Nanobody substitutions against a glutathione S-transferase domain-containing protein

The target is a glutathione S-transferase domain-containing protein from Gammaproteobacteria.

Target sequence: MAEDAFRARAYIKEGCPFSFKYLVFMAEAKLLDEVEIVRVRDGTREYEATKQELGRHLGKPASFPAVEVEPSRYLTDSDRVIEHFARRHDLRPDDMPVLSLYKATIFPQLLKHHKEKTARQA

Starting nanobody, numbered sequentially rather than by an antibody scheme: EVQLVESGGGLVQPGGSLRLSCTTSTSLSSLLLMGWYRQAPGKQRELVASILFDGSTVYADSMKGRFTISRDNARNTVFLEMNNLTTEDTAVYYCNALEFEDGIPLGAYWGQGTQVTVSS

Modelled complex:
């Protein structure tokens, strides 16, 4: 079986709870070495250029994480991207304890903080 | 690579107490979602307790009120105090942490586990 070594490229927005969810999954699954991480920071020229380029490939305004999973094939939506990698590696995200803990504890707090300032435990 | 080493397991009678320790090879400030999980024979690994980077704690419902998680940052150690143990608590207990740097997870790490056996 001939194997071409395409390496997925993941565009990660700093401070984004959805980008972090994807990275937690990849770290727990030990798949980080299979992907090139490209970090973008809101408020930079790099972010705006990256957002435009990704939007052209996606056919819609870019959102993060966005991953080139195969040559010229881009996926977005953290759960869709997680499912893509999970399926390829015969993993079940619902059975992954670290990802589950993040989703149950930190992730909701980060979403709530985005809309309003709330201290959940003091 | 972060190393996690559990200790404090052993044989205890029902109603007894144990204190588990997990010592890390790095500062606790570079770790996220530190916690204790356990796995009984024939069962899936399950959360027991976790301490988040802001110091808040999470417990599985069945452990509430009997178990306490805490940390000592100076000693790079996380503890699990277990009280009123029953035979249902017999399992291998694992420490886990997610290493992160500059907002990016670097990897999740597990200790080798420490056996807790509750038997009369």

Every structure and every effect on binding described here is computed, not measured.

The first candidate is P105L/G107F, in the binder's CDR3 loop. P105 rests against target F20, L23 and V24, while G107 only grazes target A27. Predicted binding is greatly reduced, and the starting nanobody remains the parent sequence. No reliable pose emerges. A phenyl ring may not fit where glycine sat, but the two substitutions cannot be judged separately.

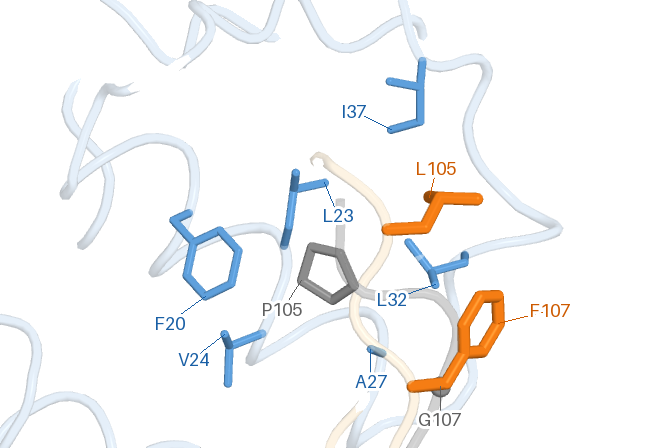
P105L/G107F overlaid on the parent pose near target F20, L23, V24 and A27, with old side chains gray, new ones orange and target residues blue. Throughout, dashed lines are the polar contacts of just the one model drawn; the text follows the consensus of the predictions, so the two can differ.

Next comes A108D, also in CDR3. The alanine touches target E28, and its backbone hydrogen-bonds to target K30. This candidate ranks far lower. It cannot be placed on the target with confidence, but a reasonable inference is that aspartate is repelled by the like charge of target E28 and is costly to strip of water.

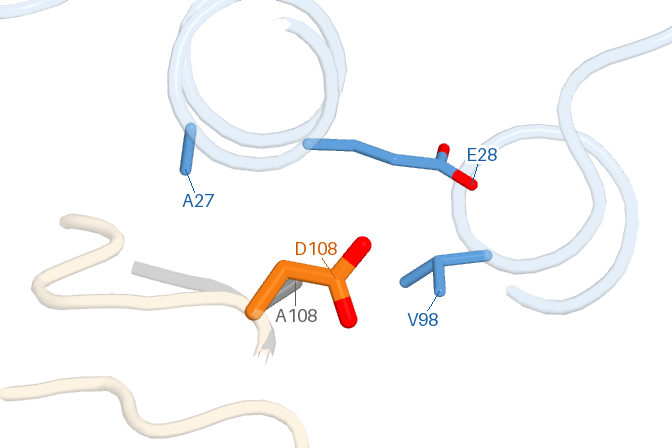
A108D overlaid on the parent pose beside target A27, E28 and V98.

S56I changes a CDR2 serine that has no lasting contact with the target. The substitution is predicted to destabilize the complex severely. No dependable pose results, and the parent's contacts do not explain the loss.

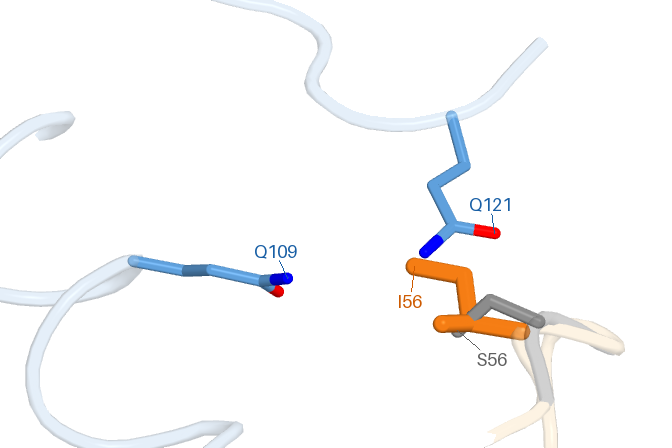
S56I overlaid on the parent pose, with target Q109 and Q121.

In S50I/V58D, both positions belong to CDR2: S50 lies against target L101, and V58 against target T105. The pair comes out far behind in the prediction, with no well-defined binding mode. Isoleucine may crowd the target helix, or aspartate may put a charge too near its nonpolar face.

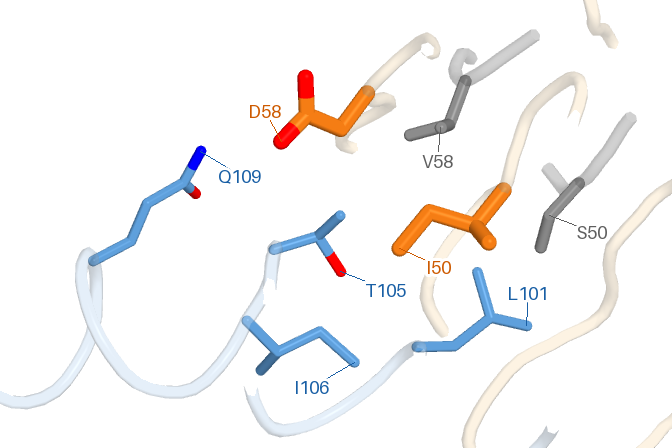
S50I/V58D with target L101, T105, I106 and Q109.

L33A shortens a CDR1 leucine that nestles among target L101, Y102 and I106. Predicted affinity decreases sharply. Alanine merely brushes target L101, and new contacts from binder V58 to target L101 and binder W110 to target V98 do not compensate. Leucine probably fills a hydrophobic hollow that a methyl group leaves mostly empty.

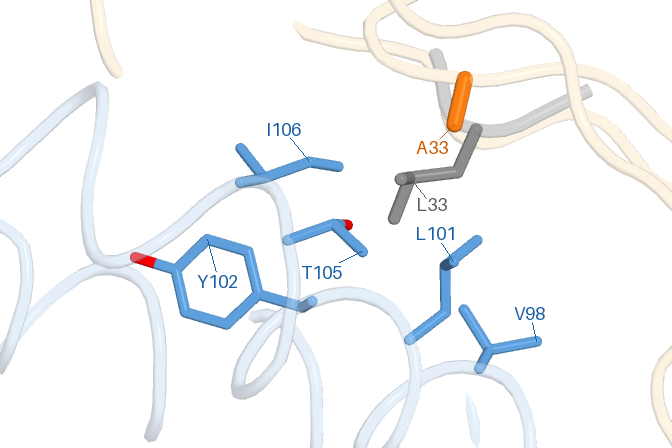
L33A among target V98, L101, Y102, T105 and I106.

P105L/A108V alters the proline on target F20, L23 and V24 and the alanine that meets target E28 and K30. It ranks lower than the parent sequence. L105 keeps the proline's partners, but V108 sits on target A27 without the backbone hydrogen bond. Binder S50 and V58 lose their contacts, although others form, including binder I104 with target E14. The larger pair may nudge the nanobody out of its best seating.

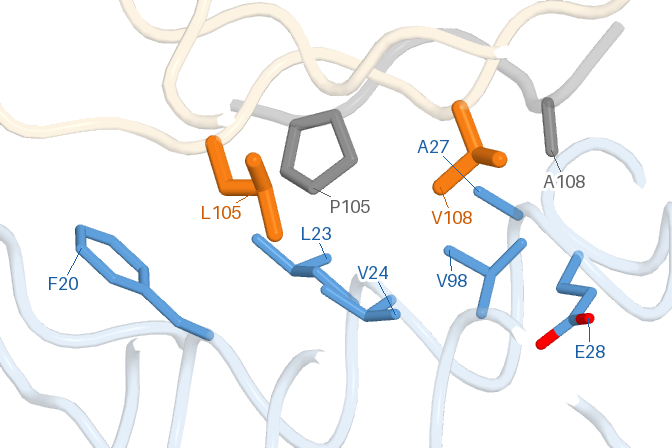
P105L/A108V with target F20, L23, V24, A27, E28 and V98.

S56T/A108V combines a change at the noncontacting CDR2 serine with the same replacement of the alanine beside target E28 and K30. Predicted binding is improved, and this becomes the parent sequence. V108 now touches target A27, E28 and V98 while keeping the backbone bond to target K30. Binder W110 gains target V98, binder S50 loosens from target L101, and T56 makes no steady contact. Valine's extra nonpolar surface is a plausible cause, though its effect is not isolated. The comparison also casts suspicion on L105 in the previous candidate.

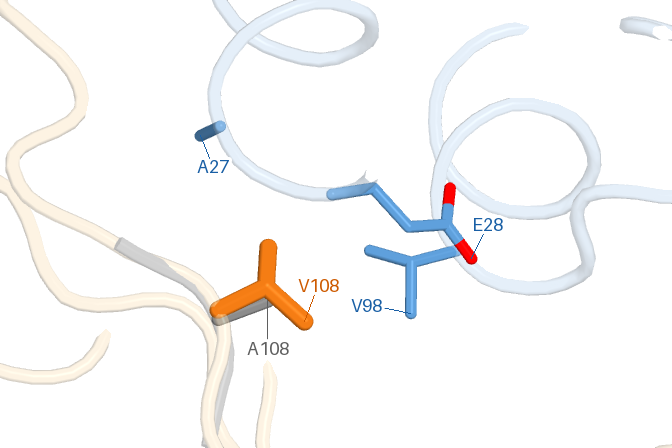
A108V beside target A27, E28 and V98.

L32F/L52I/L98S/G107P spans all three binder loops. Binder L32 touches target F20 and I106, L52 touches target I106, L98 meets target V24 and V98, and G107 skims target A27 and L32. The candidate ranks far lower and has no trustworthy pose. Serine may give up hydrophobic packing and proline may distort CDR3, but any of the four could contribute.

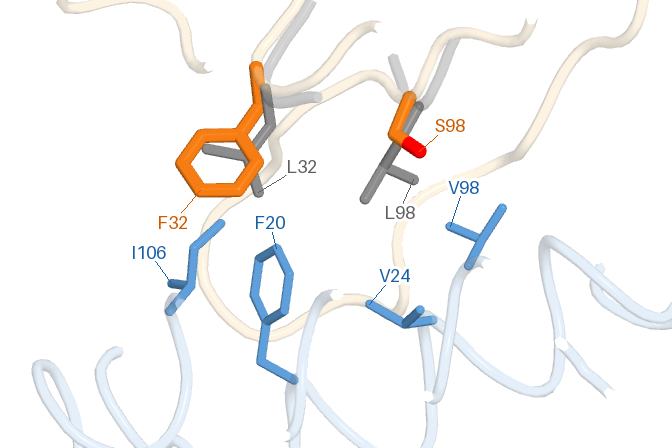
L32F and L98S overlaid on the parent pose, with target F20, V24, V98 and I106.

The next candidate is F53I/T56S/P105V/Y109W. In CDR2, F53 and T56 lack steady contacts; in CDR3, P105 covers target F20, L23 and V24, and Y109 just reaches target K30. Predicted affinity increases, so all four are carried forward, restoring serine at 56. V105 keeps the same partners, W109 still only grazes target K30, and I53 and S56 stay unengaged. Elsewhere, binder F100 gains target F20 and binder I104 gains target I12. A compact valine may let the loop settle better, but the credit belongs to the set.

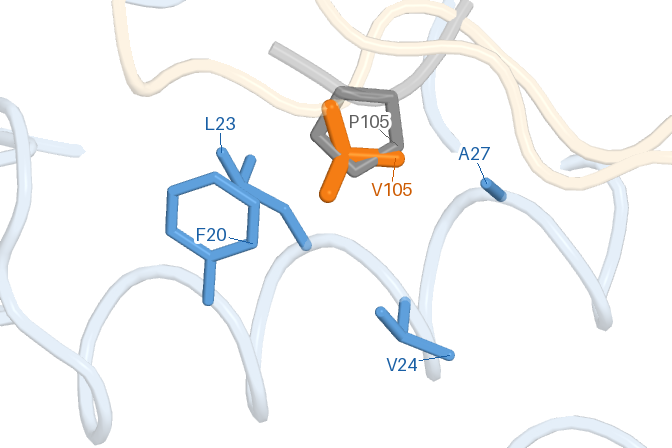
P105V against target F20, L23, V24 and A27.

E101G removes a CDR3 side chain that has no persistent target contact. This is predicted to stabilize the complex, and it joins the parent sequence. Glycine makes no steady contact either, but the backbone of binder D102 now hydrogen-bonds to target R39, and binder L98 reaches target Y102. Glycine allows backbone angles that other residues resist, which may help its neighbors fit. Losing a negative charge could also matter.

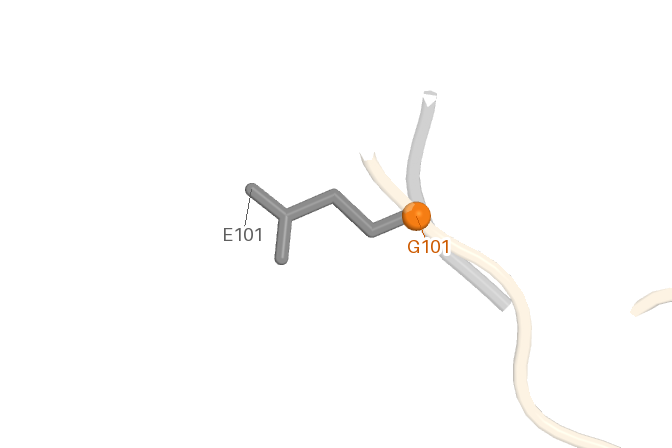
E101G, with no target residue near enough to be drawn.

Now consider L33M/S50T/G103N/V108L. L33 contacts target L101, Y102 and I106, and S50 brushes target L101. G103 shares a backbone-to-backbone hydrogen bond with target G15, while V108 touches target A27, E28 and V98 and bonds to target K30. Predicted binding is reduced. M33 and L108 keep their packing partners, T50 presses on target L101, and N103 adds target E14 while retaining its bond. However, the bond to target K30 disappears, and binder L32, L98 and I104 lose target F20, Y102 and I12, respectively. Added bulk seems to buy local contact at the expense of overall fit.

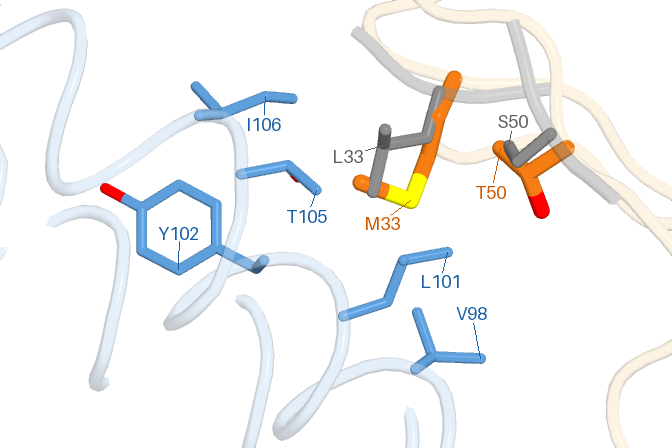
L33M and S50T with target V98, L101, Y102, T105 and I106.

L32I/L33K/L52F/V58P changes a nonpolar cluster in CDR1 and CDR2. Binder L32 meets target F20 and I106; L33 meets target L101, Y102 and I106; L52 meets target T105 and I106; and V58 meets target L101. The candidate comes out far behind in the prediction. The nanobody adopts a different pose, with K33 forming a salt bridge to target D33 and F52 lying on target K30 and L32, while I32 and P58 make little or no contact. A charged lysine probably suits the original hydrophobic site poorly, though it is only one of four changes.

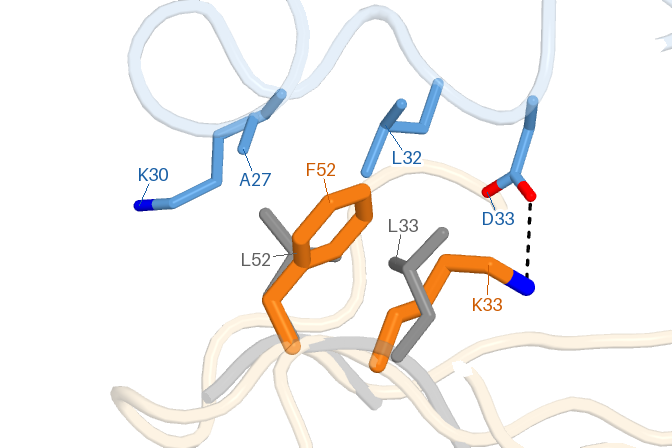
L52F and L33K near target A27, K30, L32 and D33, with the parent binder overlaid on the candidate's pose.

I104E replaces the CDR3 isoleucine that lies across target I12, E14, L23 and R39. Predicted affinity decreases steeply. Glutamate forms a salt bridge with target R39 but gives up the other partners. The bond from binder G103 to target G15 also goes, as does the contact of binder L98 with target Y102. An ion pair apparently cannot repay the lost nonpolar packing, and target E14 may repel the new charge.

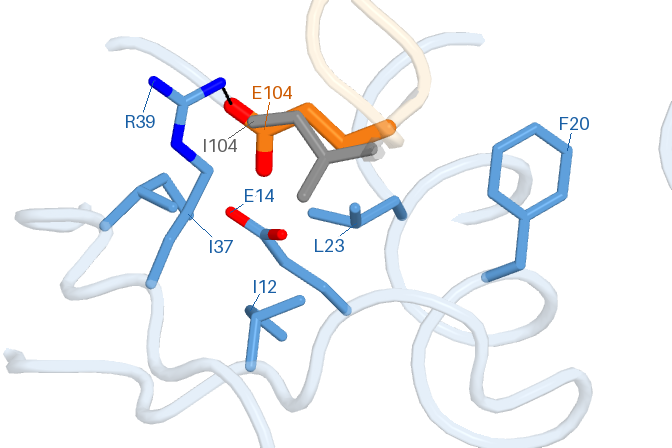
I104E among target I12, E14, F20, L23, I37 and R39.

L32A trims the CDR1 leucine that bridges target F20 and I106. It ranks lower. Alanine hardly reaches target I106, and although binder F100 picks up target Y102, I106 and L110, binder L33 loses target Y102 and binder I104 loses target I12. Leucine's reach likely helps it engage both target helices at once.

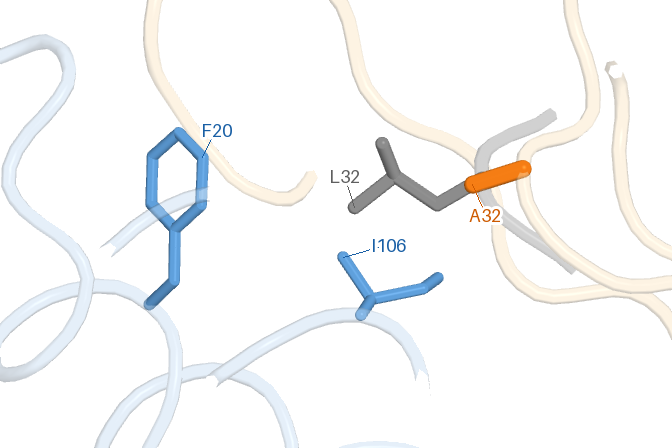
L32A with target F20 and I106.

In L33F/M34V/D54G/W109Y, only L33 starts out firmly engaged, on target L101, Y102 and I106. D54 in CDR2 skims target Q109, while M34 in CDR1 and W109 in CDR3 have no steady partner. The combination is predicted to destabilize the complex. F33 keeps leucine's partners and adds target V98, and the other three make no lasting contact. Binder L98 loses target Y102 and binder I104 loses target I12. The ring may wedge the surfaces apart, or the other substitutions may reshape the loops.

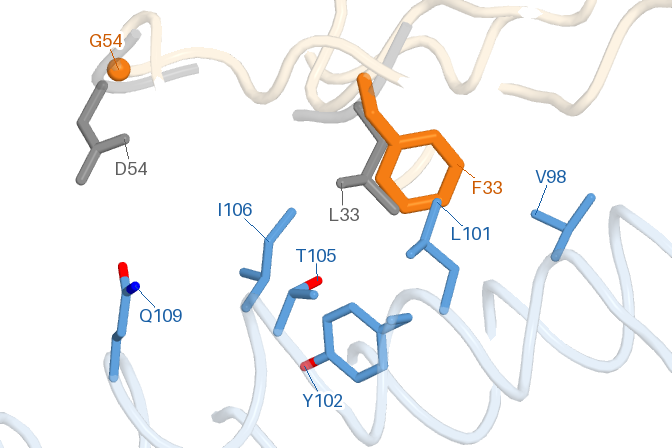
L33F and D54G with target V98, L101, Y102, I106 and Q109.

L98I/I104W changes two CDR3 residues: L98, on target V24 and Y102, and I104, on target I12, E14, L23 and R39. Predicted binding is strongly reduced. I98 trades target Y102 for V98, and W104 spreads over target I12, K13, E14, F20 and R39. Meanwhile, binder G103 loses its bond to target G15, and binder L32 and L33 lose target F20 and Y102, respectively. The large indole may displace the loop, though L98I could share the blame.

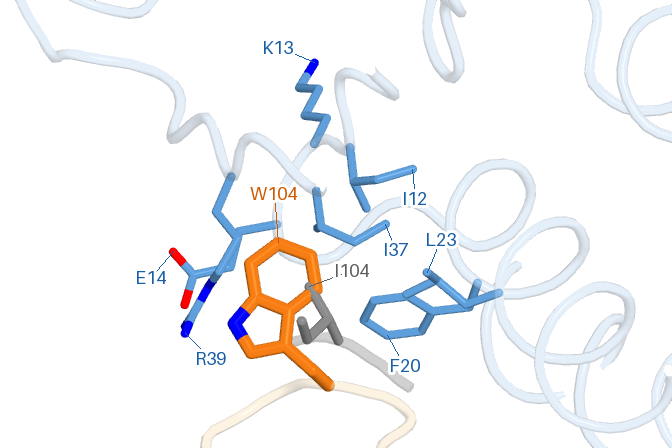
I104W among target I12, K13, E14, F20, L23 and R39.

L32F puts an aromatic ring in place of the binder leucine between target F20 and I106. It comes out behind in the prediction. F32 holds only target I106, binder L33 and L98 both lose target Y102, and binder L52 loses target T105. Since alanine also ranks lower, this site appears to select for leucine's size and shape as well as its hydrophobicity.

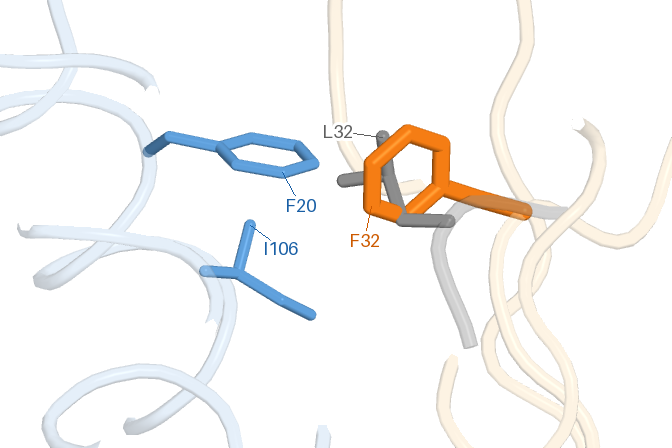
L32F with target F20 and I106.

The best design overall is the parent sequence established by E101G. It differs from the start by F53I/E101G/P105V/A108V/Y109W, ranks far higher than the start, and has a confidently predicted interface.

Final sequence: EVQLVESGGGLVQPGGSLRLSCTTSTSLSSLLLMGWYRQAPGKQRELVASILIDGSTVYADSMKGRFTISRDNARNTVFLEMNNLTTEDTAVYYCNALEFGDGIVLGVWWGQGTQVTVSS

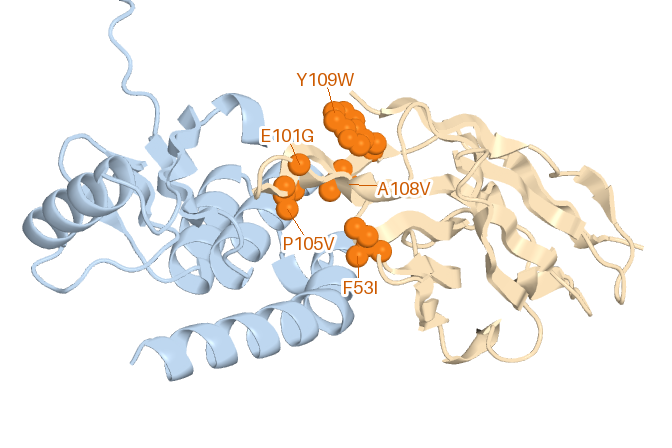
The whole final complex, with the target pale blue, the binder pale orange and side chains that differ from the start as orange spheres.

The predictions favor medium-sized aliphatic side chains on this target's nonpolar helical surface. Binder leucines 32, 33, 52 and 98 together cover target F20, V24, L101, Y102, T105 and I106. Binder L47 and V58 add support on target L101, as do framework Y37 and W110 around target V98. In CDR3, the favored arrangement has I104 across target I12, E14, L23 and R39, with compact valines at 105, on target F20, L23 and V24, and at 108, on target A27, E28 and V98. Glycine is preferred to glutamate at binder 101, in a loop whose backbone hydrogen-bonds from D102, G103 and V108 to target R39, G15 and K30, respectively.

The predictions disfavor alanine at binder 32 or 33, phenylalanine at 32, isoleucine at 56, and acidic residues at 104 or 108. Less certainly, because they come with other substitutions, they also disfavor lysine at 33 and bulkier side chains at 33, 104, 105 and 108. Candidates that gain a local contact while losing one of the backbone hydrogen bonds consistently rank lower, so the fit of the whole interface is the better guide.